Interviewer: One histidine of our target, a bacterial GrpB family protein, meets both a helix and the long loop of a 76-residue minibinder.

The target sequence is: MPVVLADYDPAWPAIAAGLAARLEVLGSVLATLHHIGSTSVPGLVAKPIIDLMPVVTDVDALDQLRSRVESLGFEWHGELGIAGRRYCTLDDIGHRRAQLHFFAAGAPNVERHLAFRDYLRAHPEAARDYAREKRRARDLHPNDSHAYGDEKAAWIEEAEKRALLWVSEGRPSHRLAS

The starting binder is: MYPMTPSDRRKLEKLAREALAYLERKLASQPDATPEERERIARRVAASYARGPGGYWDGPFDPNATPLLAALEALR

The predicted pose of the binder on its target:
Amino acid sequence: MPVVLADYDPAWPAIAAGLAARLEVLGSVLATLHHIGSTSVPGLVAKPIIDLMPVVTDVDALDQLRSRVESLGFEWHGELGIAGRRYCTLDDIGHRRAQLHFFAAGAPNVERHLAFRDYLRAHPEAARDYAREKRRARDLHPNDSHAYGDEKAAWIEEAEKRALLWVSEGRPSHRLAS
Amino acid sequence: MYPMTPSDRRKLEKLAREALAYLERKLASQPDATPEERERIARRVAASYARGPGGYWDGPFDPNATPLLAALEALR
Repeated sequence: MPVVLADYDPAWPAIAAGLAARLEVLGSVLATLHHIGSTSVPGLVAKPIIDLMPVVTDVDALDQLRSRVESLGFEWHGELGIAGRRYCTLDDIGHRRAQLHFFAAGAPNVERHLAFRDYLRAHPEAARDYAREKRRARDLHPNDSHAYGDEKAAWIEEAEKRALLWVSEGRPSHRLAS
Repeated sequence: MYPMTPSDRRKLEKLAREALAYLERKLASQPDATPEERERIARRVAASYARGPGGYWDGPFDPNATPLLAALEALR
């Protein structure tokens, strides 16, 4: 499978917002929703696939609403290898358009995804480093998306550690720093 | 706890077979890897595949991809 990297498209936030609005069919089970992944970082080269993280009050309640998610055109994959996740995909004529990563409020996955996103948004040099790493990995594995992902794994792990430390040391929303 | 349908199980098993095939190639390229290094490689491969089938996900690792790692180990 070819690895396609696109320059940042300023339409991505609006596309993500449109998809997010459709998920309002989940009613009160949907506590909040985040645009995540590389398309959520302005200026960052990305696979042109929207990643959303809908945070739900309870995953068992979400499971009872599976048909509502499917009625929007998403394919439901369940956990598919990550405990506590409900993973969904939206394809258009063989092209992946979007992915949903459902987690319950309070799941550690939520903080990890948000820390990574927020760190890259706040640190343009880190985002540029990630863009170089993506291009390096793509050049090594131009037709193997899994090998591409594995090639970047060490960089992502270290960046996630830095992101979580940065959050723990007083994100910009912290009013009083010591 | 998530009740897995037969379809969900087939998807997980397919993903695990793909991850195993990749893992075997990766380990073959590192014949001097210690048992600890081999385990770390396996955990990383499982985490990478669990992020998104087909390799579409481009974001943080989930170090607790335990269901996929368990399925992969059951095939080995």

How do they fit together?

Designer: That is target His146. The binder's first two helices lie against the site, while the loop after helix 2 reaches across the target's strands, loops and helices. All structures and binding outcomes here are computed, not measured. Each trial alters the parent, meaning the best binder so far.

Interviewer: In helix 1, binder Tyr22 rests against target Ala147 and Asp150, hydrogen bonding to the latter. Where does p.Tyr22Lys land relative to the parent?

Designer: Below it, as predicted binding goes. Lysine forms a salt bridge with target Asp150, but binder Lys26 loses its own. New contacts elsewhere apparently cannot make up for the ring's packing.

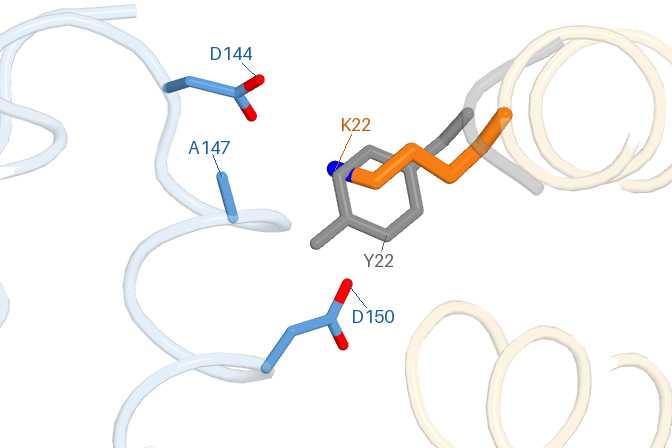
The p.Tyr22Lys site, with the old side chain gray, the new one orange, and target Asp144, Ala147 and Asp150 blue. Each close-up shows one of several predicted models, with close polar atoms joined by dashes; some don't hold up in repeat predictions, and the text doesn't count them.

Interviewer: Binder Ser48, in helix 2, only grazes target His146, Gly149 and Asp150. Is p.Ser48Asn better, worse or the same?

Designer: Better in the prediction, so it is carried forward. Asparagine hydrogen bonds to the backbone of target His146 and lies against Gly149. The longer amide probably spans a gap that serine cannot.

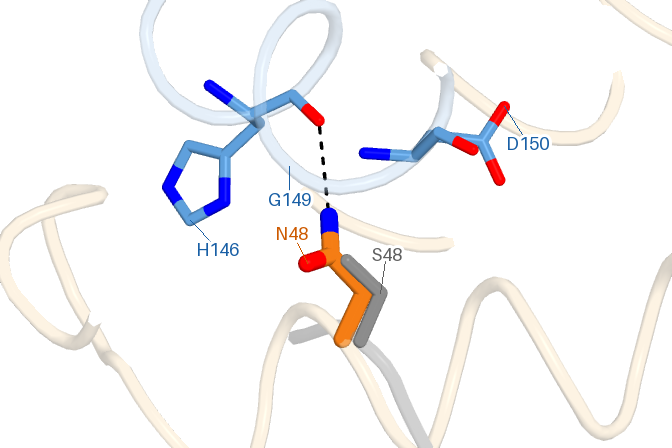
The p.Ser48Asn substitution beside target His146, Gly149 and Asp150.

Interviewer: Binder Leu15, in helix 1, touches target Leu80, while the binder's loop residue Pro63 has no stable partner. Is p.Leu15Ile/p.Pro63Glu a stronger binder than the parent?

Designer: No, it is predicted to be equivalent, and the parent stays. Isoleucine loses target Leu80, glutamate merely brushes target Arg112, and binder Asp62 regains a salt bridge to that arginine. The effects may be small or may cancel.

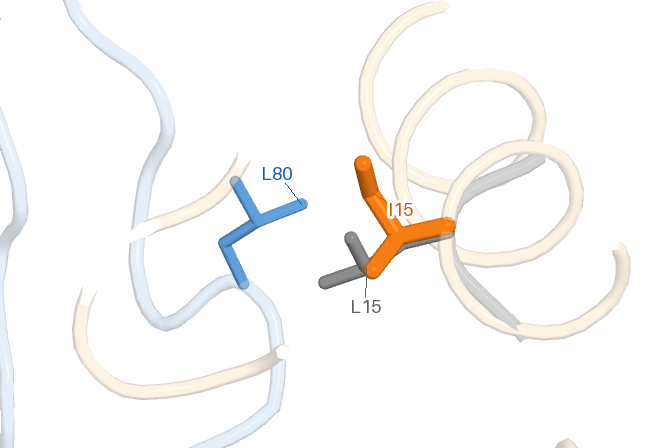
The p.Leu15Ile substitution beside target Leu80.

Interviewer: Binder Tyr49, in helix 2, leans on target His146, and binder Ala65, in the loop, skims target Gly81 and Ile82. Where does p.Tyr49Ile/p.Ala65Lys land?

Designer: Below the parent in the prediction. Isoleucine still meets target His146 and lysine finds no lasting partner, but binder Asn48 and Leu68 lose their contacts. This trial cannot apportion blame between the substitutions.

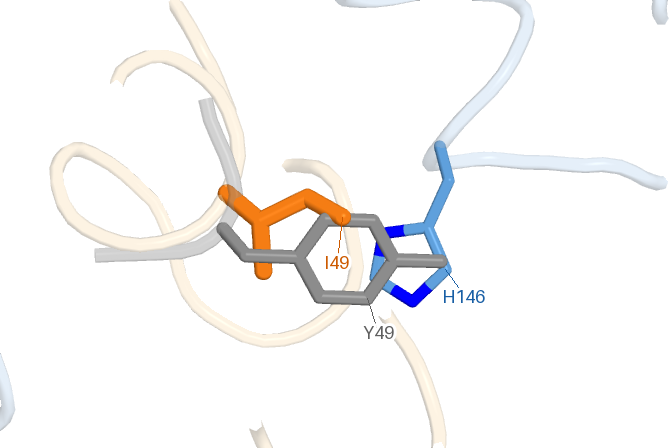
The p.Tyr49Ile substitution beside target His146.

Interviewer: The binder's loop residue Trp57 nestles among target Ile36, Gly37, Asp51, His101 and His113. Is p.Trp57Leu better, worse or the same?

Designer: About the same computationally, so tryptophan stays. Leucine keeps only target Asp51 and His101, while binder Gly54, Tyr56 and Pro60 gain contacts. The surrounding loop may compensate for the smaller side chain.

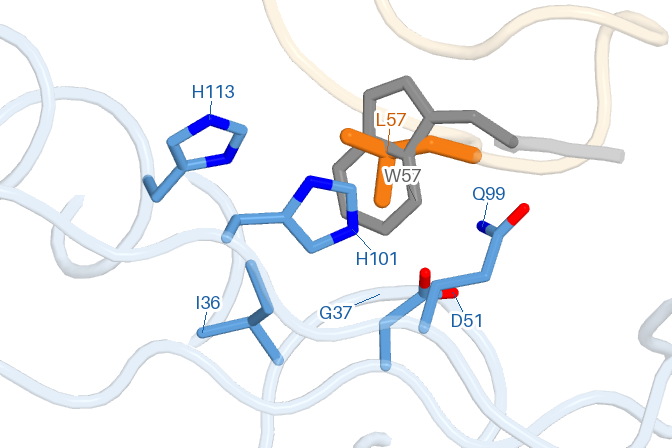
The p.Trp57Leu substitution among target Ile36, Gly37, Asp51, Gln99, His101 and His113.

Interviewer: Back to binder Tyr49 and its contact with target His146. Does p.Tyr49Gln bind more strongly than the parent?

Designer: No, it is predicted to be weaker. Glutamine touches and hydrogen bonds to that histidine, yet binder Asn48 loses its bond to the histidine's backbone, as in the isoleucine variant. The aromatic ring may seat this part of helix 2 better than either replacement.

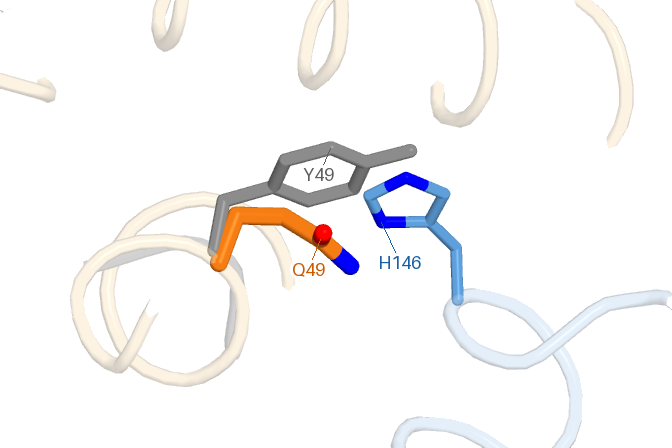
The p.Tyr49Gln substitution beside target His146.

Interviewer: In the loop, binder Asp58 hydrogen bonds to target Tyr130 and forms salt bridges with target Lys134 and Lys152. Where does p.Asp58Phe land?

Designer: Below the parent in modelled binding. Phenylalanine makes only glancing contact with target Tyr130, Gly149 and Ile156. The likely cost is leaving the lysines without their negative partner, a role no hydrophobic ring can fill.

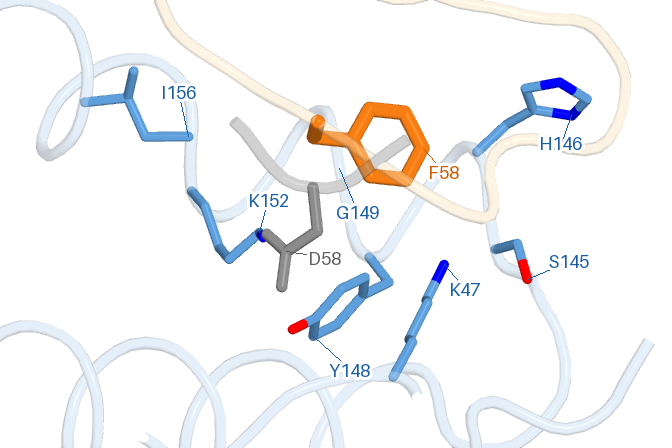
The p.Asp58Phe substitution near target Lys47, Tyr148, Gly149, Lys152 and Ile156.

Interviewer: With p.Tyr22Arg, arginine replaces the ring lying against target Ala147 and Asp150. Is that better, worse or the same?

Designer: Worse, the prediction says. Arginine keeps contact with target Ala147 and forms a salt bridge with Asp150. Since lysine also falls short, this surface seems to prefer tyrosine's rigid ring and hydroxyl to a flexible, positive side chain.

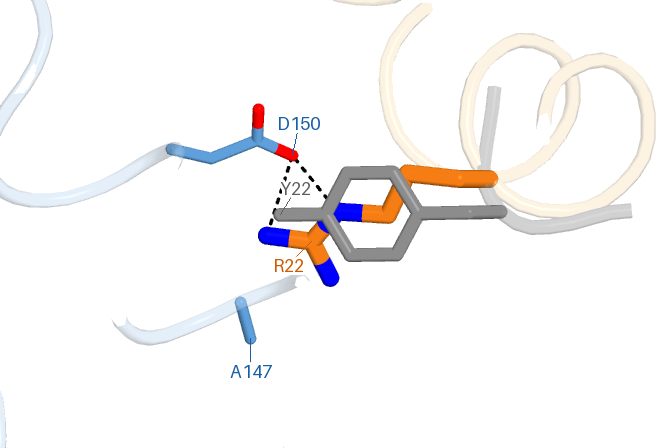
The p.Tyr22Arg substitution beside target Ala147 and Asp150.

Interviewer: Binder Asp8, in helix 1, hardly reaches target Arg66 and His77. Is p.Asp8Glu a stronger binder?

Designer: No, it is computed to be equivalent and is not kept. The longer glutamate forms a salt bridge with target Arg66 and touches His77, but binder Lys11 loses its hydrogen bond to the backbone of target Trp76. That may be an even trade.

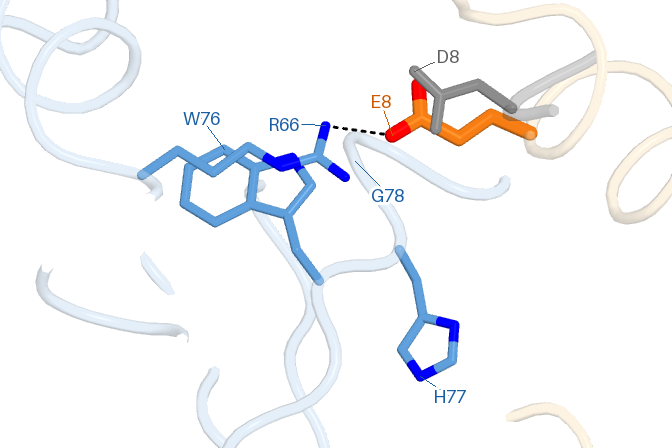
The p.Asp8Glu substitution near target Arg66, Trp76, His77 and Gly78.

Interviewer: Binder Lys26, also in helix 1, lies against target Asp150 in a salt bridge. Where does p.Lys26Asn land?

Designer: Its predicted binding falls below the parent's. The short, neutral asparagine scarcely reaches target Asp150, and binder Arg44 switches to that aspartate, abandoning target Glu157. Lysine probably allows both acids to have a partner.

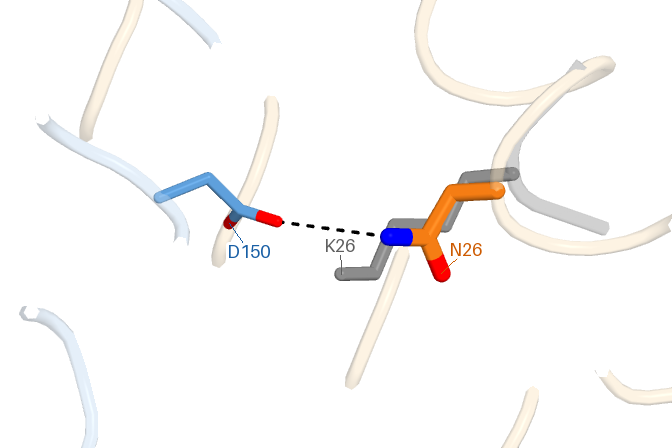
The p.Lys26Asn substitution beside target Asp150.

Interviewer: Binder Ala50, in helix 2, sits against target Gly81 and Ile82, with its backbone hydrogen bonded to target Arg85. Is p.Ala50Ile better, worse or the same?

Designer: It is predicted to be worse. Isoleucine preserves those contacts, but binder Leu15, Pro67 and Leu68 lose touch with target Leu80, Ala83 and Gly81, respectively. The extra bulk may wedge its neighbours away from this target loop.

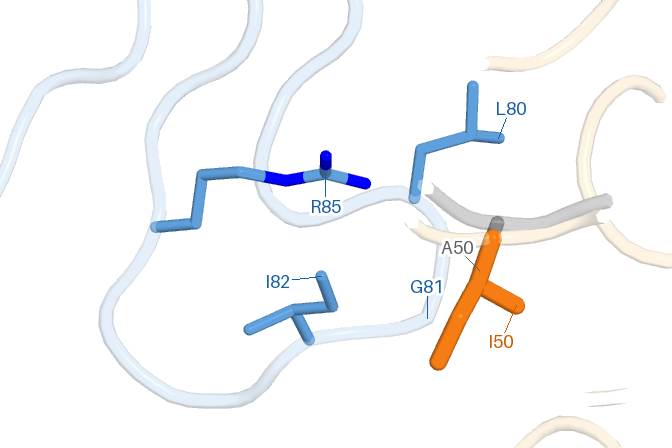
The p.Ala50Ile substitution near target Leu80, Gly81, Ile82 and Arg85.

Interviewer: The binder's loop residue Gly54 hydrogen bonds through its backbone to target His146. Is p.Gly54Asn stronger than the parent?

Designer: No, the modelled binding is equivalent, so glycine stays. Asparagine just brushes target Arg96 and Ser145, while the backbone of binder Pro53 takes over the bond to the histidine. That handover may explain the tolerance.

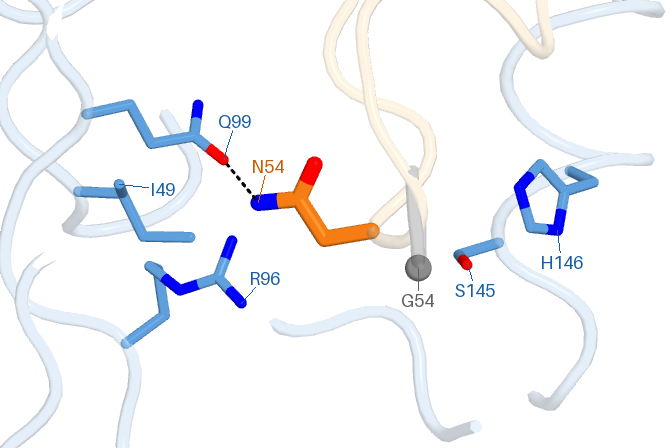
The p.Gly54Asn substitution near target Ile49, Arg96, Gln99, Ser145 and His146.

Interviewer: Binder Tyr22 rests on target Ala147 and Asp150, while binder Arg51, in helix 2, here only skims target Ile82, Arg85, His101, Gly149 and Ile156. Where does p.Tyr22Gly/p.Arg51Lys land?

Designer: Below the parent, by prediction. Glycine holds no stable contact, and the lysine's backbone hydrogen bonds to target Arg85. Losing tyrosine is a plausible cause given the earlier trials, but neither substitution is tested alone.

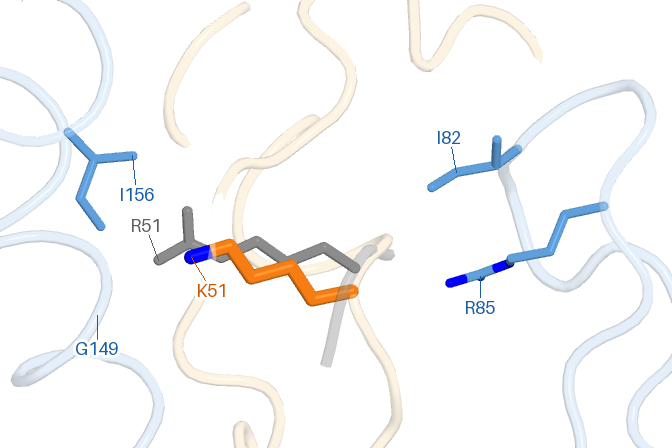
The p.Arg51Lys substitution near target Ile82, Arg85, Gly149 and Ile156.

Interviewer: Binder Asn64, in the loop, has no lasting contact with the target. Is p.Asn64Asp better, worse or the same?

Designer: The same in the computed comparison, so the parent stands. The aspartate's backbone hydrogen bonds to that of target Ala83, but its charge finds no partner, which may be why little changes.

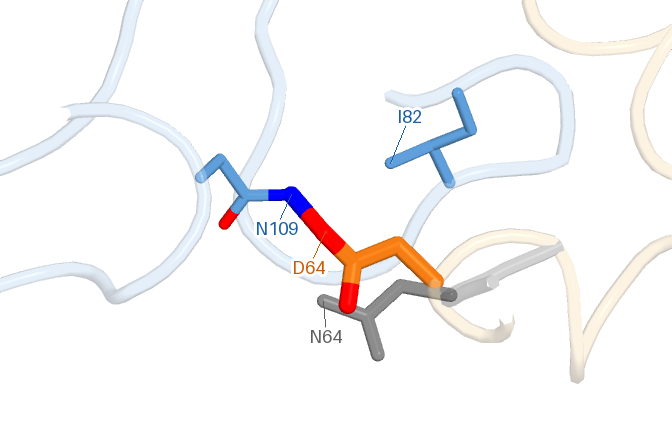
The p.Asn64Asp substitution near target Ile82 and Asn109.

Interviewer: The binder's loop residue Phe61 lies against target Ala153. Is p.Phe61Gly a stronger binder?

Designer: Yes, it is predicted to be stronger and becomes the parent. Glycine's backbone hydrogen bonds to target Arg112. Binder Arg51 also settles against target Ile82 and His101, though close to the positive Arg85, while binder Asn48 loses its contacts. Glycine permits backbone shapes that other residues resist, which may let the loop fit better.

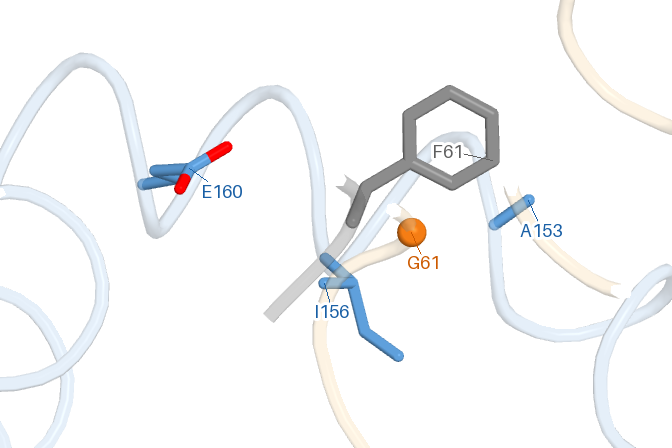
The p.Phe61Gly substitution near target Ala153, Ile156 and Glu160.

Interviewer: Binder Arg51 now touches target Ile82 and hydrogen bonds to target His101, His113 and, through its backbone, Arg85. The binder's loop residue Tyr56 touches target Met1, Ile49 and Arg96. Where does p.Arg51Met/p.Tyr56His land?

Designer: Above the parent in predicted binding, and both are carried forward. Methionine keeps the packing and backbone bond, giving up the hydrogen bonds to the histidines but removing a positive charge beside target Arg85. The new histidine keeps tyrosine's partners and adds a backbone hydrogen bond to target Gln99. Relieved repulsion, the new bond or both could be responsible.

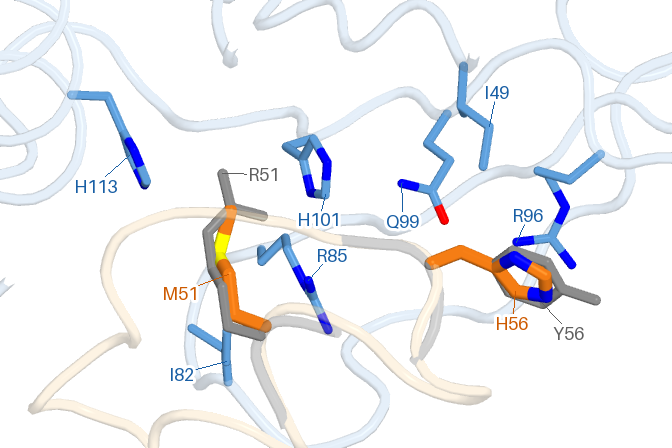
The p.Arg51Met/p.Tyr56His substitutions among target Ile49, Ile82, Arg85, Arg96, Gln99, His101 and His113.

Interviewer: Near the binder's amino terminus, Tyr2 hydrogen bonds to target Trp76 and rests against target Gly78, Glu79 and Arg86. Is p.Tyr2Phe better, worse or the same?

Designer: It is expected to bind about the same, so tyrosine stays. Phenylalanine, lacking the hydroxyl, leaves that patch and only grazes target Asp60. The contacts do not explain why this costs so little.

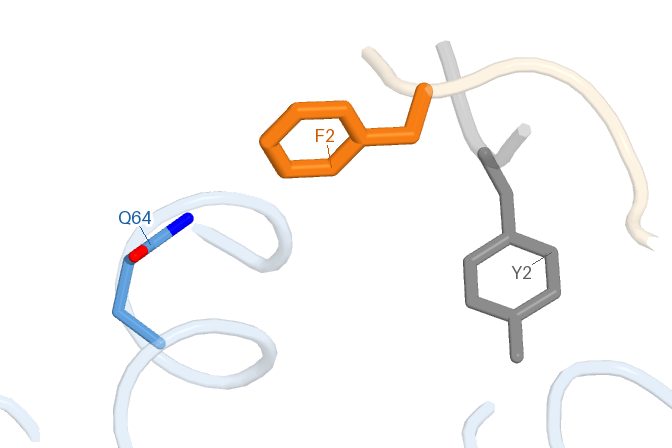
The p.Tyr2Phe substitution near target Gln64, with the old binder laid onto the new pose.

Interviewer: Which design is best overall?

Designer: The one carrying p.Ser48Asn/p.Arg51Met/p.Tyr56His/p.Phe61Gly. It is predicted to bind far better than the starting design, and its interface is modelled with confidence.

Its sequence is: MYPMTPSDRRKLEKLAREALAYLERKLASQPDATPEERERIARRVAANYAMGPGGHWDGPGDPNATPLLAALEALR

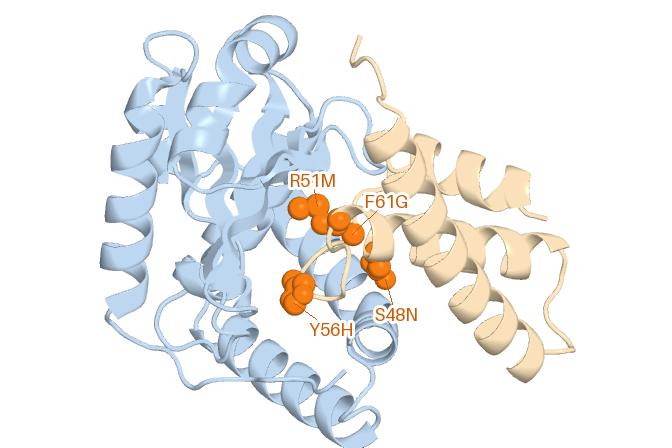
The whole final complex, with the target pale blue, the binder pale orange, and side chains that differ from the start as orange spheres.

Interviewer: What does this target want from a binder?

Designer: Along the target helix bearing His146 and Asp150, the predictions favor tyrosines at binder positions 22 and 49 and lysine at 26. They also favor aspartate at 58, facing target Lys134 and Lys152, and a small alanine at 50, against target Gly81 and Ile82. Asparagine at 48 helps when introduced, although its contacts do not persist in the final model.

Flexible glycine is preferred to phenylalanine at binder position 61. Neutral methionine at 51, near target Arg85, and histidine at 56 are favored as a pair. Binder positions 2, 8, 54, 57 and 64 tolerate the substitutions tried, as do 15 and 63 together, so even a well-connected side chain can be replaceable.

The predictions argue against adding bulk at binder position 50, removing the charge at 26 or 58, and trading the rings at 22 or 49 for flexible polar side chains, even ones that offer a new salt bridge or hydrogen bond.